User: The target is a putative snRNP Sm-like protein, with this sequence: MLERGLMGQRPLDILNESLNGPVIVKLKDGRVFRGELQGYDIHMNLVMDKTEEVAEGAVARNIGTVIVRGDNVVYISP
The starting nanobody, numbered sequentially along its chain, is: QVQLQESGGGLVQAGGSLRLSCAASGNIDSILLTGWYRQAPGKEREFVAGITIFGKTDYADSVKGRFTISRDNAKNTVYLQMNSLKPEDTAVYYCAVASFVMPRNEGFYDYWGQGTQVTVSS

Predicted starting complex, target first:
């Protein structure tokens, strides 16, 4: 499998590769969301679907479709 | 403002091929996604294919394996290569661009072309 060099990857490249796939998002208020990445923009605003809030390693609630504003994101993990 | 010009449509026999082009001009620096949609008479407009500026593609199930979307960054042009055409592919084809990458949601596209007619005869 061919990949970009590690030194050349940009945040949007990582989001681009994760489109329609699973992501985990940590919010500034401490909540963790897990779901499918359905959309993004240059500000890291995200649309997620099938989204669950995860607490202590388990699903705390089902959220479904959510827009996450980029300014509330601490990290995004594919 | 962004201007889009579709071209390459026409009449073709079933089994044939066409290549559509979508040339973009204007303030294109913020554009992250180009998509193709189509609308047949009496039907709702539907997603065909999309490509991000980073090369990720998305295809409707009905065109997978027959259509290929690609981009030429030097010309600010996106192409839709349409092979093995069927009468069911007859429609007006529209290109559209967006600064929010959500290929299958037509409501997120910021600018739309005027459309090019594709007619596939049996």
């Amino acid at each position: 499998m061919l990949e970009r060099g590690l030194m050349g990857q940009r945040p949007l490249d990582i989001l681009n590769e994760s489109l329609n796939g699973p992501v985990i998002v940590k919010l500034k208020d401490g909540r963790v969301f897990r779901g499918e990445l359905q959309g993004y923009d240059i500000h890291m605003n995200l649309v997620m679907d099938k989204t669950e809030e995860v607490a202590e390693g388990a699903v705390a609630r089902n959220i479904g479709t959510v827009i996450v504003r980029g300014d509330n994101v601490v990290y995004i993990s594919p | 403002q962004v201007q889009l010009q579709e071209s390459g449509g026409g009449l073709v026999q079933a089994g044939g091929s066409l290549r559509l082009s979508c040339a973009a001009s204007g303030n294109i620096d913020s554009i992250l996604l180009t998509g193709w949609y189509r609308q047949a008479p009496g039907k709702e407009r539907e997603f065909v294919a999309g490509i991000t500026i980073f090369g990720k593609t998305d295809y409707a199930d009905s065109v997978k394996g027959r259509f290929t979307i690609s981009r030429d960054n030097a010309k600010n042009t996106v192409y839709l290569q349409m092979n093995s055409l069927k009468p069911e592919d007859t429609a007006v084809y529209y290109c559209a661009v967006a600064s929010f990458v959500m290929p299958r949601n037509e409501g997120f596209y910021d600018y739309w072309g005027q459309g090019t007619q594709v007619t596939v005869s049996s």

Advisor: Every structure and every effect on binding described here comes from computation rather than experiment.

User: What happens on changing the nanobody's phenylalanine 100 to arginine, in CDR3?

Advisor: The starting nanobody has no reliable placement on the target, so Phe100 has no assignable partners. The design underperforms in silico. Its placement is also uncertain, leaving no contacts to explain why. The starting sequence remains the reference, the best design so far.

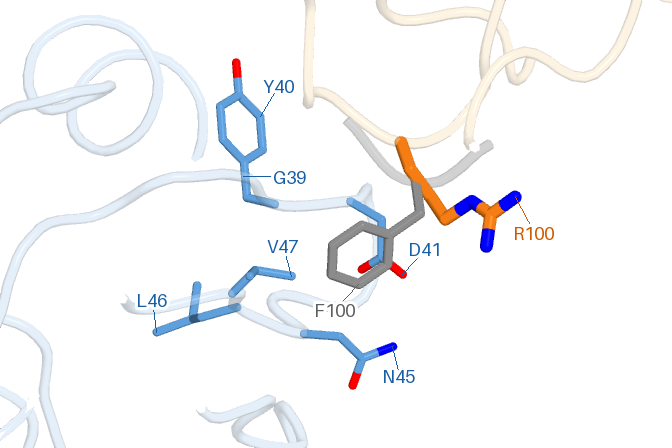
Phenylalanine 100 to arginine near target Tyr40, Asp41 and Val47, with the old side chain gray, the new one orange and target residues blue. These views use one predicted model apiece and draw its polar contacts as dashes; some don't hold up in repeat predictions, and the text doesn't count them.

User: How about aspartate 58 to methionine in CDR2, with serine 99 to arginine and phenylalanine 100 to asparagine in CDR3?

Advisor: None of the original residues has dependable contacts. This is a poorer predicted binder, again without a clear position on the target, and no single substitution can be blamed. The reference stands.

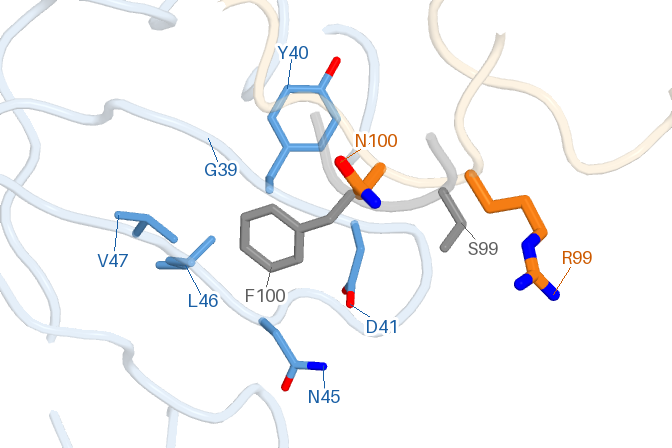
Serine 99 to arginine and phenylalanine 100 to asparagine, with target Tyr40, Asp41 and Val47.

User: And phenylalanine 54 to arginine, in CDR2?

Advisor: Phe54 likewise has no established partners. The substitution is predicted to be tolerated, with little change either way. Exchanging the ring for a positive charge leaves the binding mode unresolved, and it is not kept.

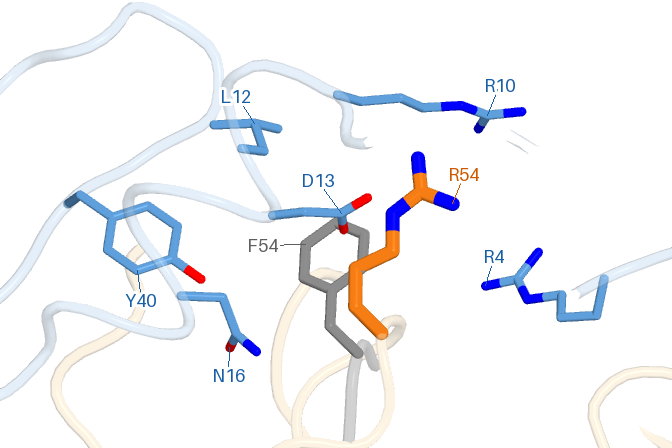
Phenylalanine 54 to arginine, with target Asp13, Asn16 and Tyr40.

User: What about phenylalanine 54 to glycine, together with methionine 102 to tyrosine and proline 103 to leucine in CDR3?

Advisor: The old residues' contacts are all unknown. This design outperforms in silico and becomes the reference. A credible complex now appears: the Gly54 backbone hydrogen-bonds to target Asn16, Tyr102 rests against target Gln38 and Val47, and Leu103 grazes target Leu19 and Gln38. Glycine may let CDR2 approach closely while tyrosine supplies a broad packing face, but their contributions cannot be separated here.

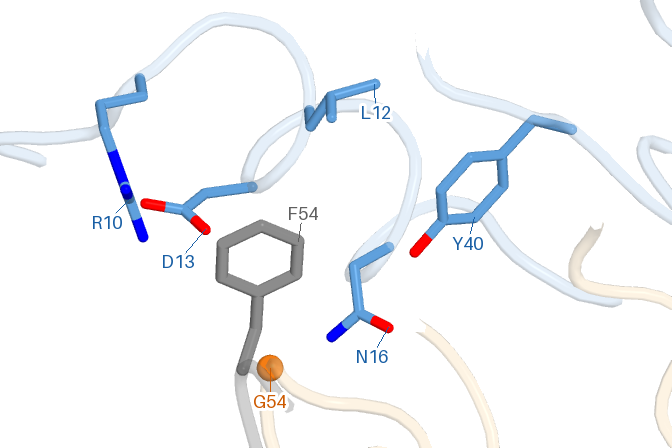
Phenylalanine 54 to glycine, with target Asp13, Asn16 and Tyr40.

User: What does tyrosine 102 to isoleucine do?

Advisor: Tyr102 lies against target Gln38 and Val47. The substitution is predicted to impair binding severely, and the nanobody loses its defined placement. A short, branched side chain probably cannot cover this strand surface as the flat ring does. Tyr102 stays.

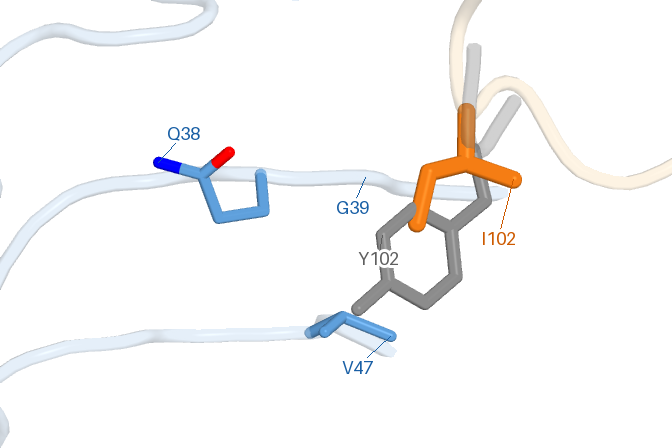
Tyrosine 102 to isoleucine, with target Gln38, Gly39 and Val47.

User: And glycine 54 to glutamine?

Advisor: Gly54 hydrogen-bonds through its backbone to target Asn16. Predicted binding is essentially unchanged. Gln54 leans on target Asp13 and Asn16 and hydrogen-bonds to target Tyr40, but the backbone bond is gone, as is one from binder Lys56 to the backbone of target Leu19. Gains and losses may cancel, and there is evidently room for a side chain. The reference keeps glycine.

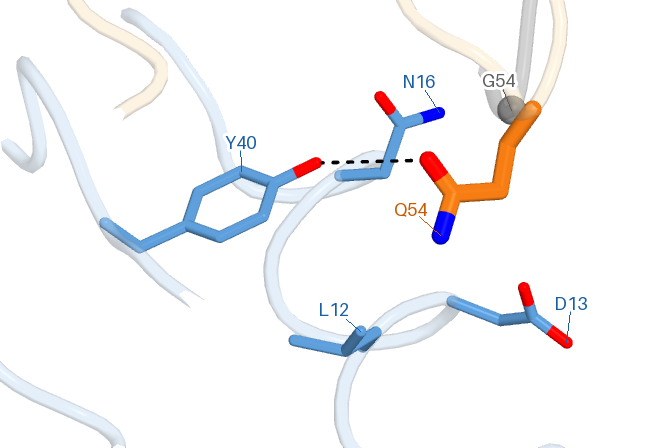
Glycine 54 to glutamine, with target Asp13, Asn16 and Tyr40.

User: How does leucine 33 to alanine fare, in CDR1?

Advisor: Leu33 makes no persistent contact with the target. The substitution is predicted to be advantageous and enters the reference. Ala33 has no lasting contact either, so the interface offers no direct explanation. A smaller side chain might let the neighboring loops settle differently.

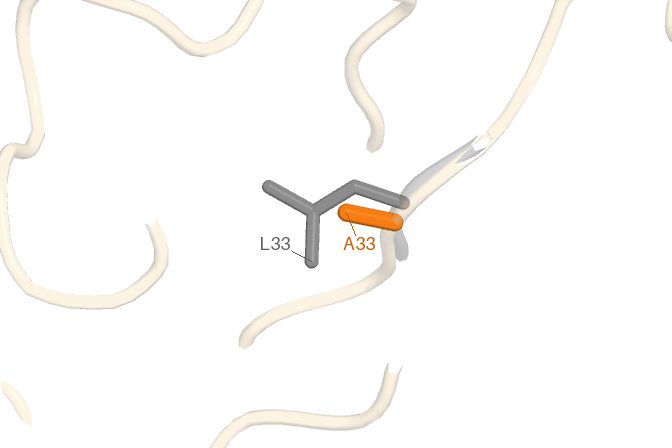
Leucine 33 to alanine, with no target residue close enough to be drawn.

User: What about aspartate 58 to leucine?

Advisor: Asp58 only brushes target Asn20. The design performs about as well as the reference in silico and is not carried forward. Leu58 sits more fully against Asn20, but a hydrocarbon side chain presumably gains little from a polar partner at the rim of the site.

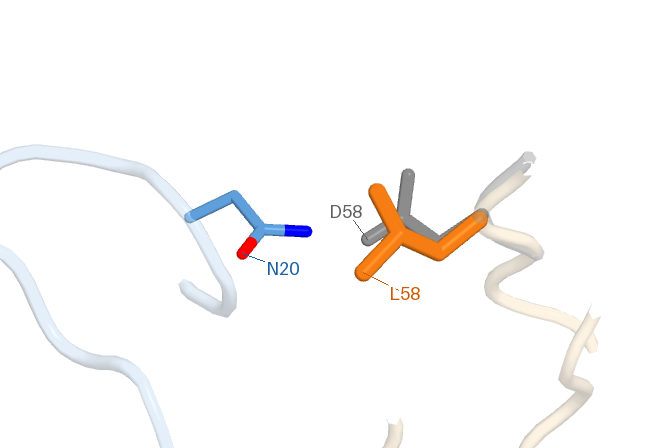
Aspartate 58 to leucine, with target Asn20.

User: And valine 101 to isoleucine, in CDR3?

Advisor: Val101 nestles against target Leu19 and Tyr40, and its backbone hydrogen-bonds to that of Tyr40. Isoleucine gives a much poorer predicted binder, so valine stays. Ile101 retains the same partners and the hydrogen bond, so the contacts do not account for the drop. Perhaps the extra carbon strains a snug fit.

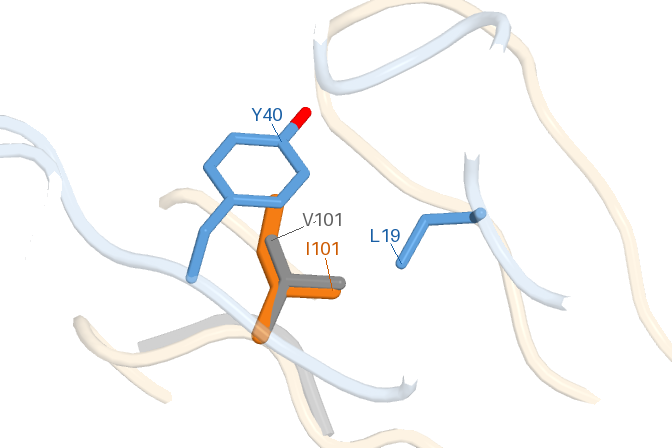
Valine 101 to isoleucine, with target Leu19 and Tyr40.

User: What comes of lysine 56 to tyrosine, in CDR2?

Advisor: Lys56 lies along target Leu19. The substitution is predicted to improve binding, and the reference now includes it. Tyr56 meets the same leucine. An aromatic ring plausibly covers this nonpolar side chain better than a flexible, charged lysine does.

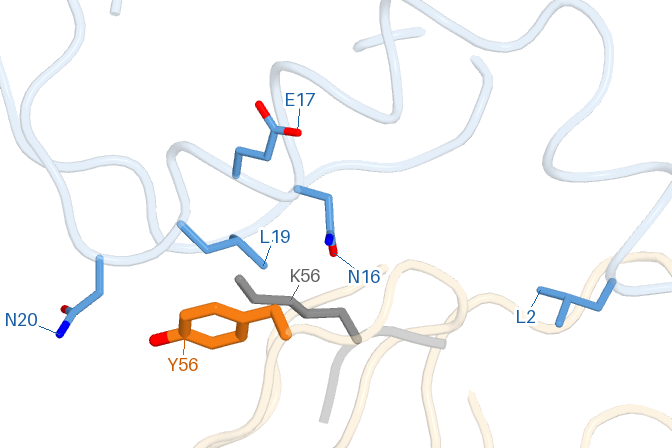
Lysine 56 to tyrosine, with target Asn16, Leu19 and Asn20.

User: How about threonine 52 to asparagine, also in CDR2?

Advisor: Thr52 hydrogen-bonds to target Asn16. The design underperforms badly in silico and has no trustworthy placement. Asparagine can form hydrogen bonds too, but its longer reach and different shape probably fail to reproduce the geometry of threonine's hydroxyl. Thr52 is retained.

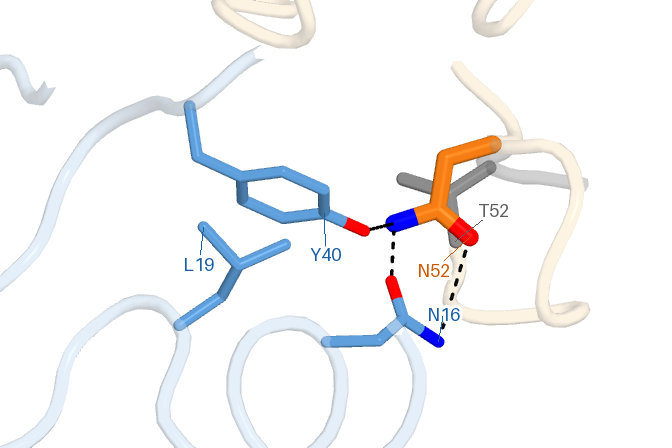
Threonine 52 to asparagine, with target Asn16, Leu19 and Tyr40.

User: What if aspartate 29 to glutamate, in CDR1, is combined with tyrosine 56 to arginine and tyrosine 102 to tryptophan?

Advisor: Asp29 has no regular target partner, Tyr56 covers target Leu19, and Tyr102 meets target Gln38 and Val47. The combination is predicted to be highly damaging, leaving the reference unchanged. Glu29 still has no partner, and Trp102 keeps the tyrosine's. Arg56 stays on Leu19 and adds hydrogen bonds to the target backbone at Asn16, Glu17 and Leu19. The contacts do not explain the decline. Losing the ring at 56 or enlarging the one at 102 could contribute, but neither is tested alone.

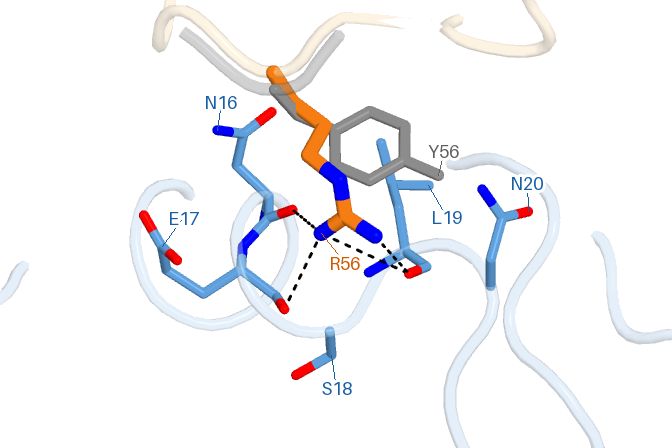
Tyrosine 56 to arginine, with target Asn16, Glu17 and Leu19.

User: And glycine 54 to arginine, tyrosine 56 to lysine and tyrosine 102 to isoleucine together?

Advisor: Gly54 bonds to target Asn16, while the tyrosines rest on target Leu19 and on target Gln38 and Val47, respectively. This design is a far poorer predicted binder, with no dependable complex, and is discarded. Ile102 was very costly alone, and Lys56 reverses a predicted gain, so the result could arise without any harm from Arg54.

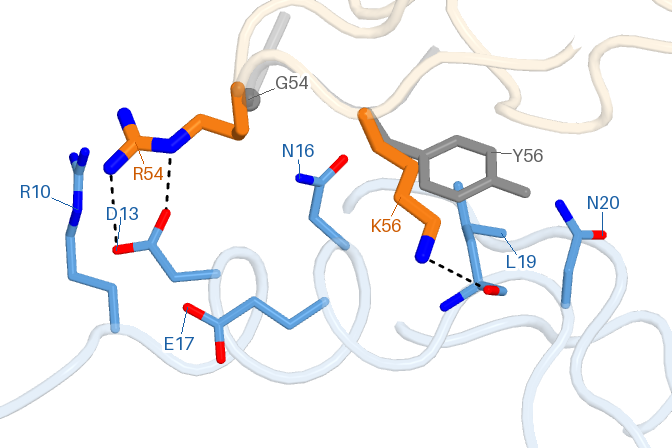
Glycine 54 to arginine and tyrosine 56 to lysine, with target Asp13, Asn16 and Leu19.

User: What does isoleucine 53 to leucine do, in CDR2?

Advisor: Ile53 has no sustained contact with the target. The design outperforms the reference in silico and replaces it. Leu53 has no such contact either, so any explanation is tentative. Moving the side chain's branch away from the backbone may help position binder Thr52 and Gly54, which both bond to target Asn16.

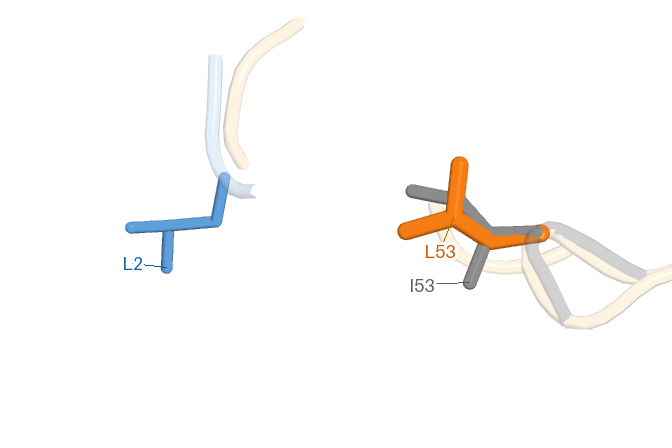
Isoleucine 53 to leucine, with target Leu2.

User: How does phenylalanine 100 to leucine fare?

Advisor: In the reference, Phe100 spreads across target Gly39, Tyr40, Asp41, Asn45 and Val47. Leucine is predicted to impair binding sharply, and the nanobody's position becomes uncertain. Being hydrophobic seems insufficient here, as this patch probably needs the breadth of a flat ring. Phe100 stays.

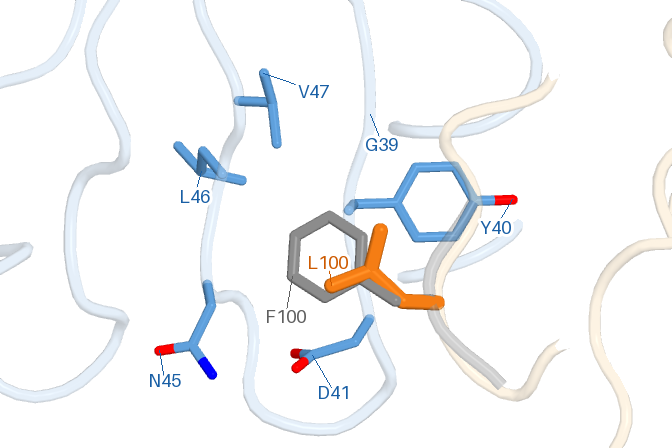
Phenylalanine 100 to leucine, with target Gly39, Tyr40, Asp41, Asn45 and Val47.

User: What about tyrosine 56 to asparagine, phenylalanine 100 to leucine and, also in CDR3, phenylalanine 108 to serine?

Advisor: Tyr56 covers target Leu19, Phe100 occupies that same broad patch, and Phe108 skims target Ile67. The design underperforms by a wide margin in silico and is dropped. Asn56 still meets Leu19 and hydrogen-bonds to the backbone of target Asn16. Leu100 reaches only target Tyr40 and Asp41, and Ser108 has no steady partner. The reduced coverage at 100 fits the result for leucine alone, though the other substitutions may contribute.

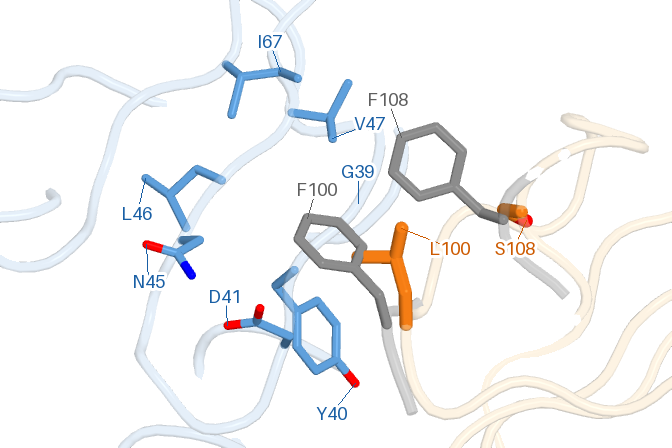
Phenylalanine 100 to leucine and phenylalanine 108 to serine, with target Tyr40, Asp41, Val47 and Ile67.

User: Which design is best overall?

Advisor: It is the reference established by isoleucine 53 to leucine, which also carries Ala33, Gly54, Tyr56, Tyr102 and Leu103. It is a far better predicted binder than the starting nanobody, although confidence in its modelled interface is only moderate.

Its sequence is: QVQLQESGGGLVQAGGSLRLSCAASGNIDSILATGWYRQAPGKEREFVAGITLGGYTDYADSVKGRFTISRDNAKNTVYLQMNSLKPEDTAVYYCAVASFVYLRNEGFYDYWGQGTQVTVSS

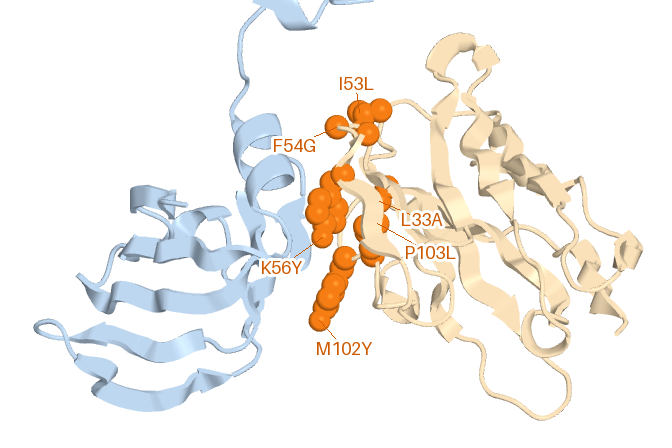
The whole final complex, with the target pale blue, the binder pale orange and side chains that differ from the start as orange spheres.

User: What does this target want from a binder?

Advisor: The predictions favor a CDR3 that presents aromatic rings to the target's strands: Phe100 over the patch around target Tyr40 and Val47, and Tyr102 against target Gln38 and Val47. Between them, the compact Val101 fits against target Leu19 and Tyr40 and pairs with the Tyr40 backbone.

In CDR2, they favor Thr52's small hydroxyl-bearing side chain for bonding to target Asn16, and an aromatic Tyr56 over target Leu19. Position 54 accepts glycine or glutamine. In CDR1, Leu32 contacts target Asp41 and Ile42, though no substitution tests it. Ala33 and Leu53 are favored too, apparently through indirect effects.

The predictions argue against replacing the rings at 100 or 102 with branched aliphatic side chains, and against even the modest changes to isoleucine at 101 or asparagine at 52. Extra contacts are no guarantee either: closer packing at 58 brings no predicted gain, and the designs with arginine or asparagine bonding to the target backbone from position 56 fare much worse in silico, albeit alongside other substitutions.